Student: What surface does this nanobody cover? The target is the C-terminal domain-containing HlyB haemolysin activator protein from Sphingomonas.

Target sequence: MAGTANASRLSGSFWLVTRNGGGVTNAPLGGQLGGSQAGVRLAYLLDRKHRVAAMVRVTSPLGSGLREAAIGLEWQPTRLPVRIVAEQRIAIDGGKGGPAIELVGGFGALPIGAGFRLESYAQAGAIHRDRTEGFVDGAAHLSHPVATLGAIPIDLGAGLWGGAQRGAERLDIGPSLTASLPIASQRLRVSLDWRQRIAGAARPGSGVALTLGADF

Starting nanobody: QVQLVETGGGLVQPGGSLRLSCAASGFDFGDYNMGWARQVPGKGLEWVSYIAVIGYIYYQDSVKGRFTISRDNAKSTVYLQMNSLKPEDTAVYYCATQQFQYFYYSSRESWGQGTQVTVSS

This is the structural model for those sequences.
Amino acid sequence: MAGTANASRLSGSFWLVTRNGGGVTNAPLGGQLGGSQAGVRLAYLLDRKHRVAAMVRVTSPLGSGLREAAIGLEWQPTRLPVRIVAEQRIAIDGGKGGPAIELVGGFGALPIGAGFRLESYAQAGAIHRDRTEGFVDGAAHLSHPVATLGAIPIDLGAGLWGGAQRGAERLDIGPSLTASLPIASQRLRVSLDWRQRIAGAARPGSGVALTLGADF
Amino acid sequence: QVQLVETGGGLVQPGGSLRLSCAASGFDFGDYNMGWARQVPGKGLEWVSYIAVIGYIYYQDSVKGRFTISRDNAKSTVYLQMNSLKPEDTAVYYCATQQFQYFYYSSRESWGQGTQVTVSS
């Protein structure tokens, strides 16, 4: 009839991105514009029927930059993978926070034929600090399995990564190598990318990116 | 905790049929994409079939017309009906689930432990 309410209400994610190159400009955290960062998000499902959850997030650049926390609500109004997020961003290191609203959507690695898989996400929103500033970012990744090292599948692919906000924009393209490591009942995804900046001027420039992430 | 339990594997003669089932628990089944992948000995993991919440259904070319994926949200179960089985379908079959999560990785994935399908005379 139904699963346990407690087991299905709490979810979380963590990520670590390292990039080769200079520091982060005044980009909003959590997008494809900035440099190296780490973050964690926890969500607690408040209304299962209407898909409303409470959320907290903490993000930190690995180099220079400003740590930020957020608290808010996420709403997925339909079964489609699109959420509306209303949050208060809270500066930890002396910057400015503010209320934000954003739309986040995407799909996971979707098989599309001949062994290829396609995944994508996009987000767009606005934050009000001293003024209201909009932002957008997203990524798409096309991959194909190429090897298995023991129980670890290895995929080779290509990606498109980008974002834009007041004063910063970029679009990157490049190859990507991905491994999925089984950790208990979850998977740790590790990706090694070459991200060639083909548009915009946001730092860091073209270079290597290493991404780790997991859901729990 | 997400749990996926596959059943229905076994030994079957060429031309035969099997129906795989994957019972899911620990999540709201109707909101997740579901699929079947297989590990063929000596080859990598490959998607066999996939059924997305948005209505997209995928079949690998080698199984089109022979395999049918379906889901029963009331029973939290996804099925793979495999007809006209061939020796090259011999593999461990895994049930998997995916849902979009966040922008630094594109999906939350969970996998079952697999069920062996062997097609041999």

Tutor: It covers mostly strands and adjoining loops. The binder's CDR2 lies along target Leu110 to Gly113, CDR1 meets target Arg51, and CDR3 spreads across the strands. Numbering is sequential along each chain, not by an antibody scheme. The structures are models, so every binding effect here is a prediction rather than a measurement.

Student: Would Tyr56Arg in CDR2, with Phe103Ile and Tyr105Phe in CDR3, be preferred over the start?

Tutor: No, predicted binding is far weaker. Tyr56 had hydrogen-bonded to the target's Pro111 backbone, while Phe103 and Tyr105 touched target Gly30 and Trp15, respectively. The variant has no reliable pose, so the cause is unclear.

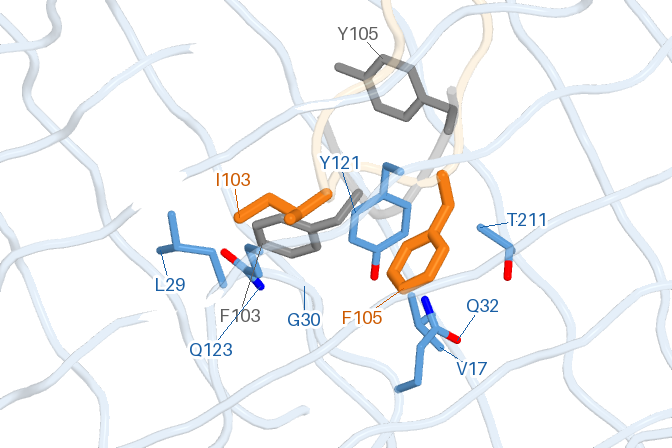
Tyr105Phe and Phe103Ile near target Val17, Leu29 and Tyr121, with old side chains gray, new ones orange and target residues blue. Throughout, dashed lines are the polar contacts of just the one model drawn; a bond that most other predictions lack is treated as absent in the text.

Student: What is the net effect of Ser107Tyr in CDR3?

Tutor: A predicted gain, making this the current lead. Serine only grazed target Asp215. Tyrosine bonds to it through the backbone and rests on target Gly108, Ala109 and Arg187, so the ring probably covers unused surface.

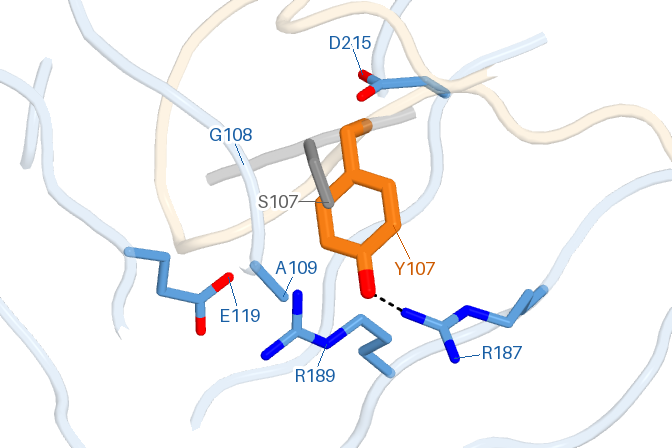
Ser107Tyr near target Gly108, Ala109, Arg187 and Asp215.

Student: Is Tyr56Met with CDR3's Tyr104Gln and Tyr105His stronger, weaker or unchanged?

Tutor: Much weaker, by prediction. Met56 keeps target Leu110 but loses the Pro111 hydrogen bond. Gln104 leaves target Trp15, Val17 and Gly30 for Tyr121 and Trp161. His105 adds hydrogen bonds to target Glu119 and Ser191, apparently without compensating.

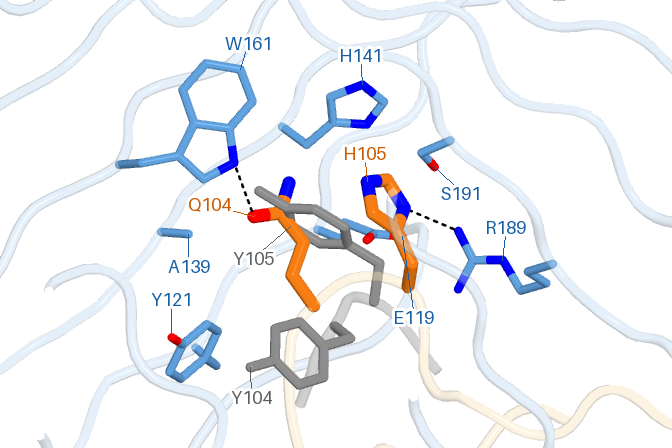
Tyr105His and Tyr104Gln near target Glu119, Tyr121 and Trp161.

Student: How does Asp31Glu in CDR1, with Gln101Leu and Tyr105Phe in CDR3, rank against the current lead?

Tutor: Above it in predicted binding, so all three stay. Glu31 keeps the salt bridge to target Arg51 but not Arg79. Leu101 adds a backbone bond to target Arg83, while Phe105 loses tyrosine's bond to target Trp161. These mixed changes don't clearly explain the gain.

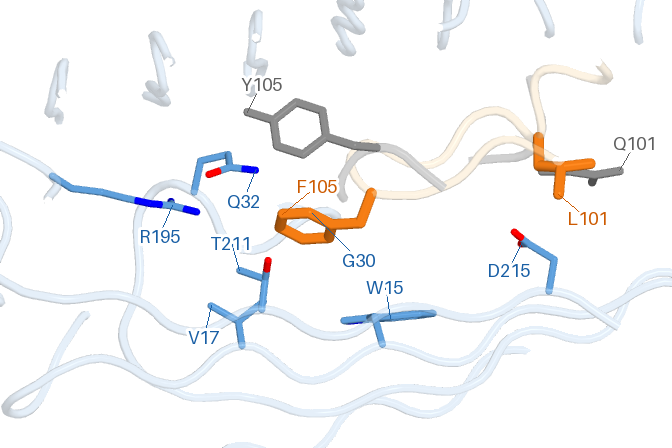
Tyr105Phe and Gln101Leu near target Trp15, Thr211 and Asp215.

Student: Would Gly26Asn in CDR1, with Tyr104Leu and Phe105Asp, be preferred?

Tutor: No, the current lead is expected to bind better. Asn26 finds no lasting partner, and Leu104 trades target Val17 and Gln32 for Glu119 and His141. Asp105 pairs with target Arg189 but sits near Glu119, where like charges may repel.

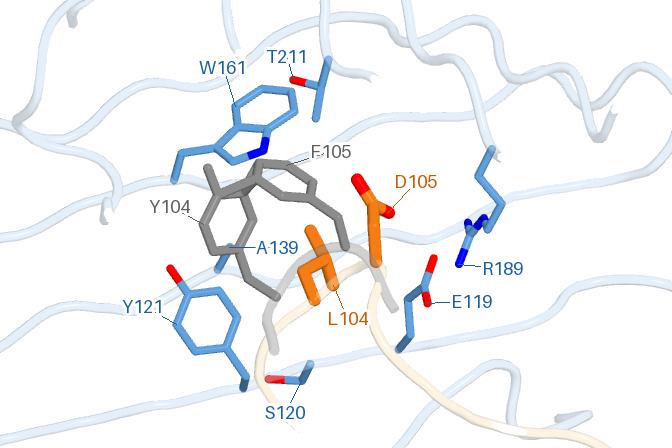
Tyr104Leu and Phe105Asp near target Glu119, Tyr121 and Arg189.

Student: What comes of Tyr58Arg in CDR2, with Leu101Tyr and Tyr102Ala in CDR3?

Tutor: A large predicted loss. Tyr58 had covered target Pro111, Ile112 and Gly113, Leu101 lay against target Asp215, and Tyr102 made little contact. No trustworthy pose shows what replaces these.

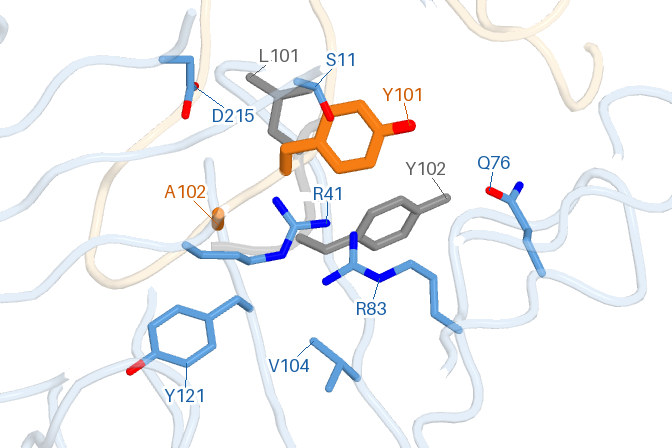
Tyr102Ala and Leu101Tyr near target Arg83, Val104 and Asp215.

Student: Where would you sort Tyr58Gln, Phe103Tyr and Tyr104His?

Tutor: With the much weaker predicted binders. The substitutions remove Tyr58's ring and alter those lying on target Trp15, Leu29, Val17 and Tyr121. Again the pose is too uncertain to interpret.

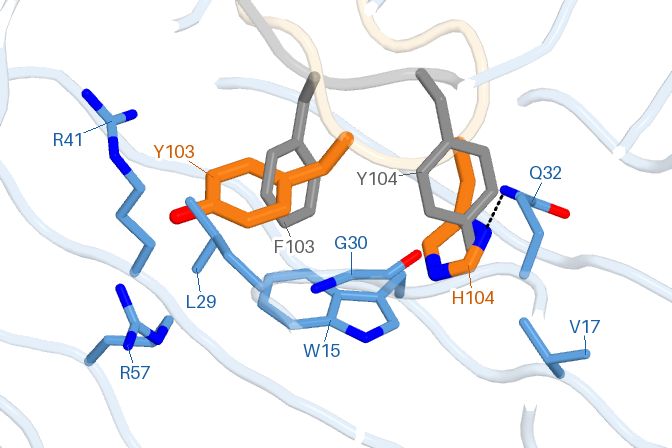
Tyr104His and Phe103Tyr near target Trp15, Val17 and Leu29.

Student: How does Gly26Asn with Tyr58Arg and Tyr104Arg rank?

Tutor: Far below the current lead in the predictions. Asn26 merely brushes the target. Of tyrosine's partners, Arg58 keeps only target Ile112. Arg104 gains hydrogen bonds but approaches target Arg195, so lost packing and repulsion may both contribute.

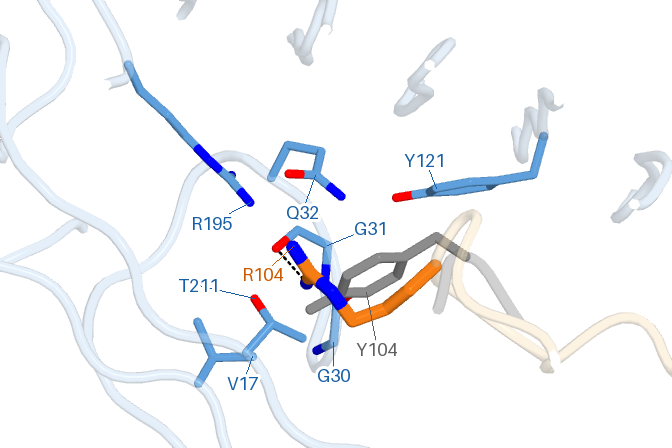
Tyr104Arg near target Gly30, Gln32 and Arg195.

Student: Would Tyr56Phe with CDR3's Tyr107Asp and Arg108Tyr be preferred?

Tutor: No, it is modelled to bind far worse, and has no dependable pose. It gives up Tyr56's hydroxyl and the Tyr107 ring on target Ala109 and Arg189. Arg108 had only grazed target Phe216.

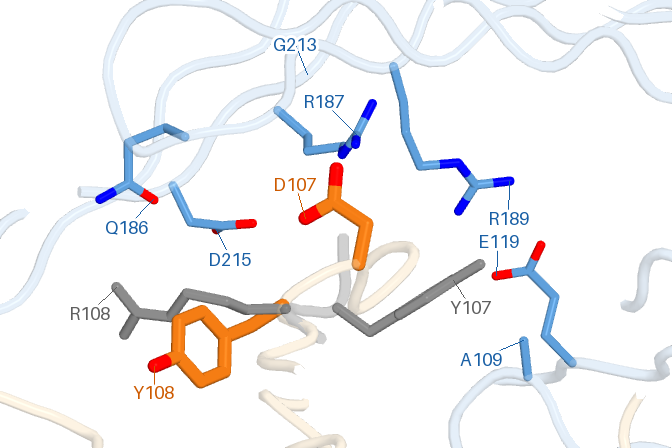
Tyr107Asp and Arg108Tyr laid onto the earlier design's pose, near target Ala109, Arg189 and Asp215.

Student: What is the net effect of Tyr58Met and Phe103Val, with Glu109Asp in CDR3?

Tutor: A large computed loss. Met58 holds only target Pro111, and Val103 moves from target Trp15 and Leu29 to Tyr121 and Gln123. Asp109 loses the salt bridge to target Arg117, perhaps because it is shorter.

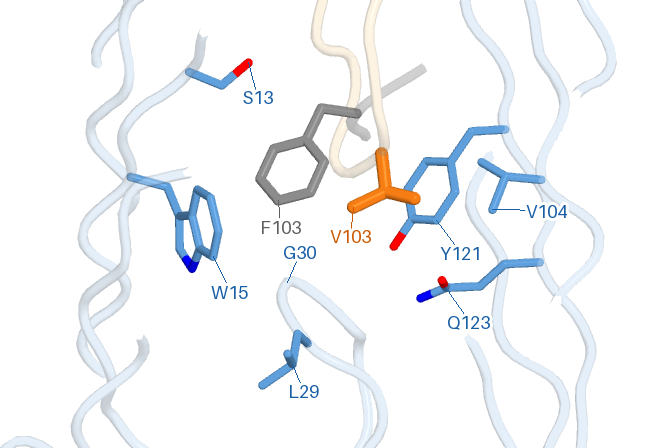
Phe103Val near target Trp15, Leu29, Tyr121 and Gln123.

Student: Stronger, weaker or unchanged for Asn33Asp in CDR1, with Phe103Pro and Arg108Lys?

Tutor: Predicted stronger, and it becomes the current lead. Positions 33 and 108 remain at the fringe. Pro103 leaves target Trp15 and Leu29 for Val104 and Tyr121. Proline may steady the loop, though its share isn't isolated.

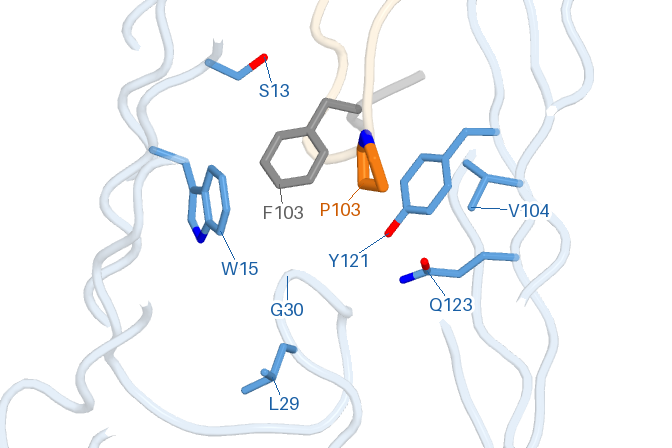
Phe103Pro near target Trp15, Val104 and Tyr121.

Student: Where does Val53Pro in CDR2, with Tyr104Arg and Ser106Thr in CDR3, rank?

Tutor: Lower in predicted binding. Pro53 loses target Pro81. Arg104 keeps target Trp15 but drops tyrosine's bonds to the Gly30 and Gly31 backbone. Thr106's new bond to target Glu119 seems insufficient to offset this.

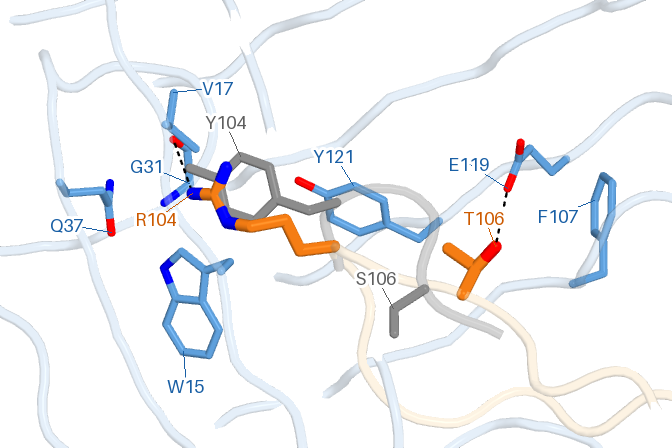
Tyr104Arg and Ser106Thr near target Trp15, Gly31 and Glu119.

Student: Would Tyr58Phe, Tyr104Val and Phe105Leu be preferred?

Tutor: No, neither design is predicted to bind better, so the current lead stays. Phe58 keeps all of tyrosine's partners, suggesting the ring is what counts. Val104 retains only target Trp15. Leu105 covers target Glu119 and Ala139, as Phe105 does in the current lead.

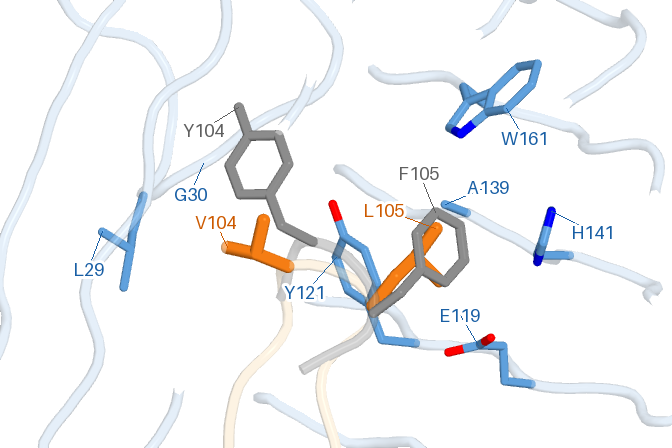
Phe105Leu and Tyr104Val near target Gly30, Glu119 and Ala139.

Student: What does the reversal Glu31Asp do alone?

Tutor: It has essentially no predicted effect, and Glu31 stays. Either acid touches target Arg79 and pairs with Arg51, so length seems unimportant here.

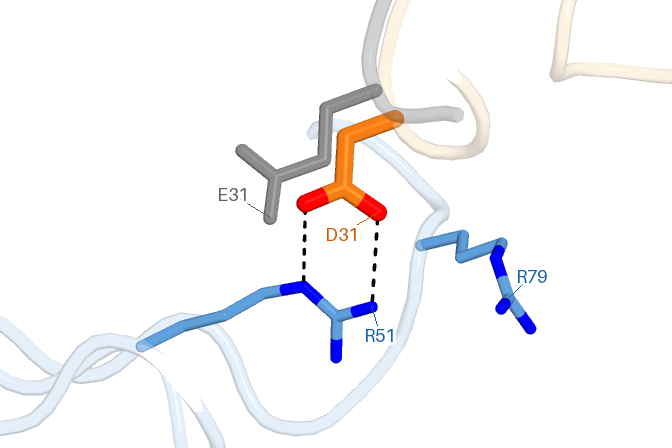
Glu31Asp near target Arg51 and Arg79.

Student: How would you sort Gly30Ser in CDR1, with Leu101Pro and Ser106Pro?

Tutor: As a weaker predicted binder. Ser30 settles against target Arg79, and Pro106 against target Arg189. But Pro101, lacking an amide hydrogen, loses the backbone bond to target Arg83, and binder Tyr107 loses its bond to Asp215. The prolines may distort the loop.

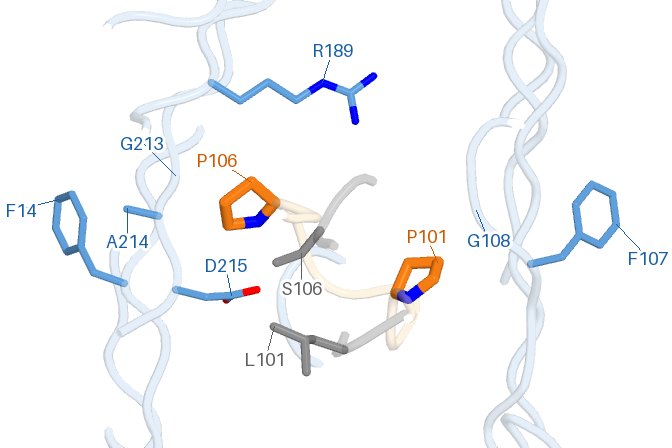
Ser106Pro and Leu101Pro near target Phe107, Arg189 and Asp215.

Student: How does Tyr32His in CDR1, with Ile54Phe in CDR2 and Tyr102Gly, rank?

Tutor: Higher in predicted binding, so it is the new current lead. Position 32 stays out of contact. Phe54 keeps target Phe107 and trades Pro81 for Leu110, a fitting hydrophobic patch. Gly102 gives up target Trp15 and Arg41, but binder Phe100, Tyr104 and Phe105 gain contacts, perhaps because the loop has more room.

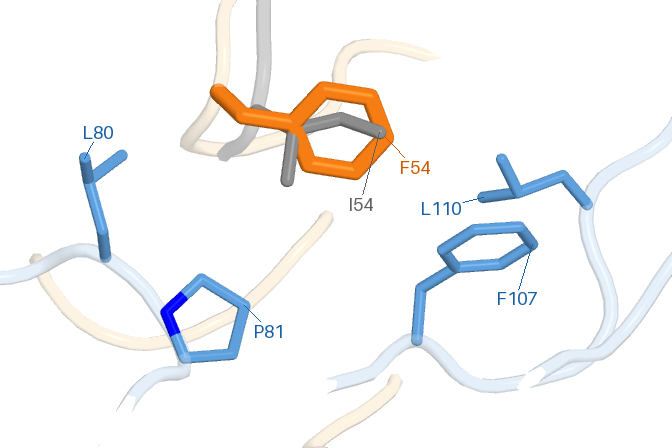
Ile54Phe near target Pro81, Phe107 and Leu110.

Student: Would Tyr50Arg in CDR2, with Tyr56Phe and Tyr107His, be preferred?

Tutor: No, expected binding is far weaker. Arg50 bonds to the target's Ala109 backbone but leaves Leu110. Phe56 cannot hydrogen-bond to target Pro111, and the smaller His107 loses target Ala109.

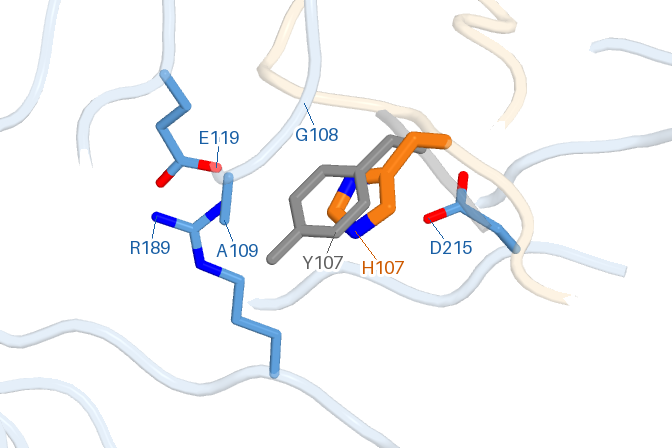
Tyr107His near target Gly108, Ala109 and Asp215.

Student: What is the net effect of Gly102Glu?

Tutor: A predicted loss, despite new salt bridges to target Arg41 and Arg83. Binder Pro103 loses target Gln123, and Phe105 shifts from target Glu119 and Ser120 toward Thr211. Glycine probably permits a loop shape worth more than those charge pairs.

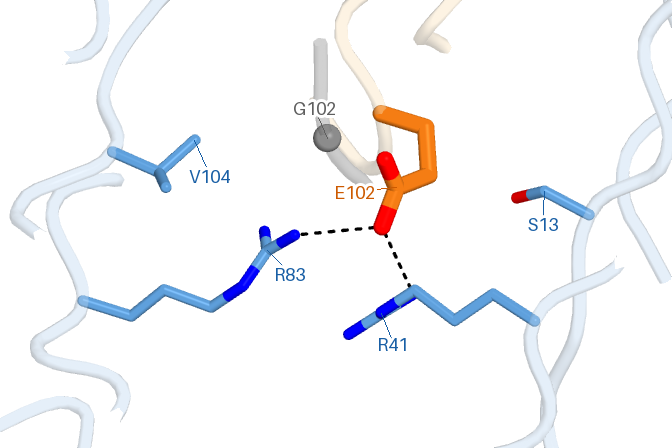
Gly102Glu near target Ser13, Arg41 and Arg83.

Student: Which design is best overall?

Tutor: The one carrying Asp31Glu, Tyr32His, Asn33Asp, Ile54Phe, Gln101Leu, Tyr102Gly, Phe103Pro, Tyr105Phe, Ser107Tyr and Arg108Lys. It is predicted to bind far better than the start, with a confidently modelled interface.

Final sequence: QVQLVETGGGLVQPGGSLRLSCAASGFDFGEHDMGWARQVPGKGLEWVSYIAVFGYIYYQDSVKGRFTISRDNAKSTVYLQMNSLKPEDTAVYYCATQQFLGPYFSYKESWGQGTQVTVSS

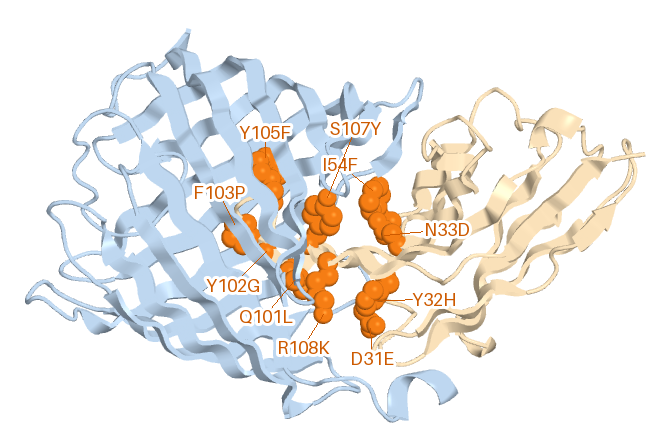
The final complex, with the target pale blue, the binder pale orange and substituted side chains as orange spheres.

Student: So what does this target want from a binder?

Tutor: The predictions favor aromatic rings at binder positions 50, 54, 56 and 58, along target Phe107 to Gly113. Position 56 seems to need tyrosine's hydroxyl, whereas 58 accepts phenylalanine. In CDR3 they favor Phe100 and Pro103 against target Val104 and Tyr121, glycine at 102, a hydrophobic residue at 105, and Tyr107 on target Gly108 and Ala109. Tyr104 reaches target Trp15, though valine is tolerated in one combination. Acids at binder 31 and 109 pair with target Arg51 and Arg117.

They disfavor non-aromatic replacements for the CDR2 tyrosines, charges at 102, 104 or 105, and prolines at 53, 101 or 106. Most of that evidence comes from combined substitutions. Only the benefit of Tyr107, the cost of Glu102 and the equivalence of the acids at 31 are isolated.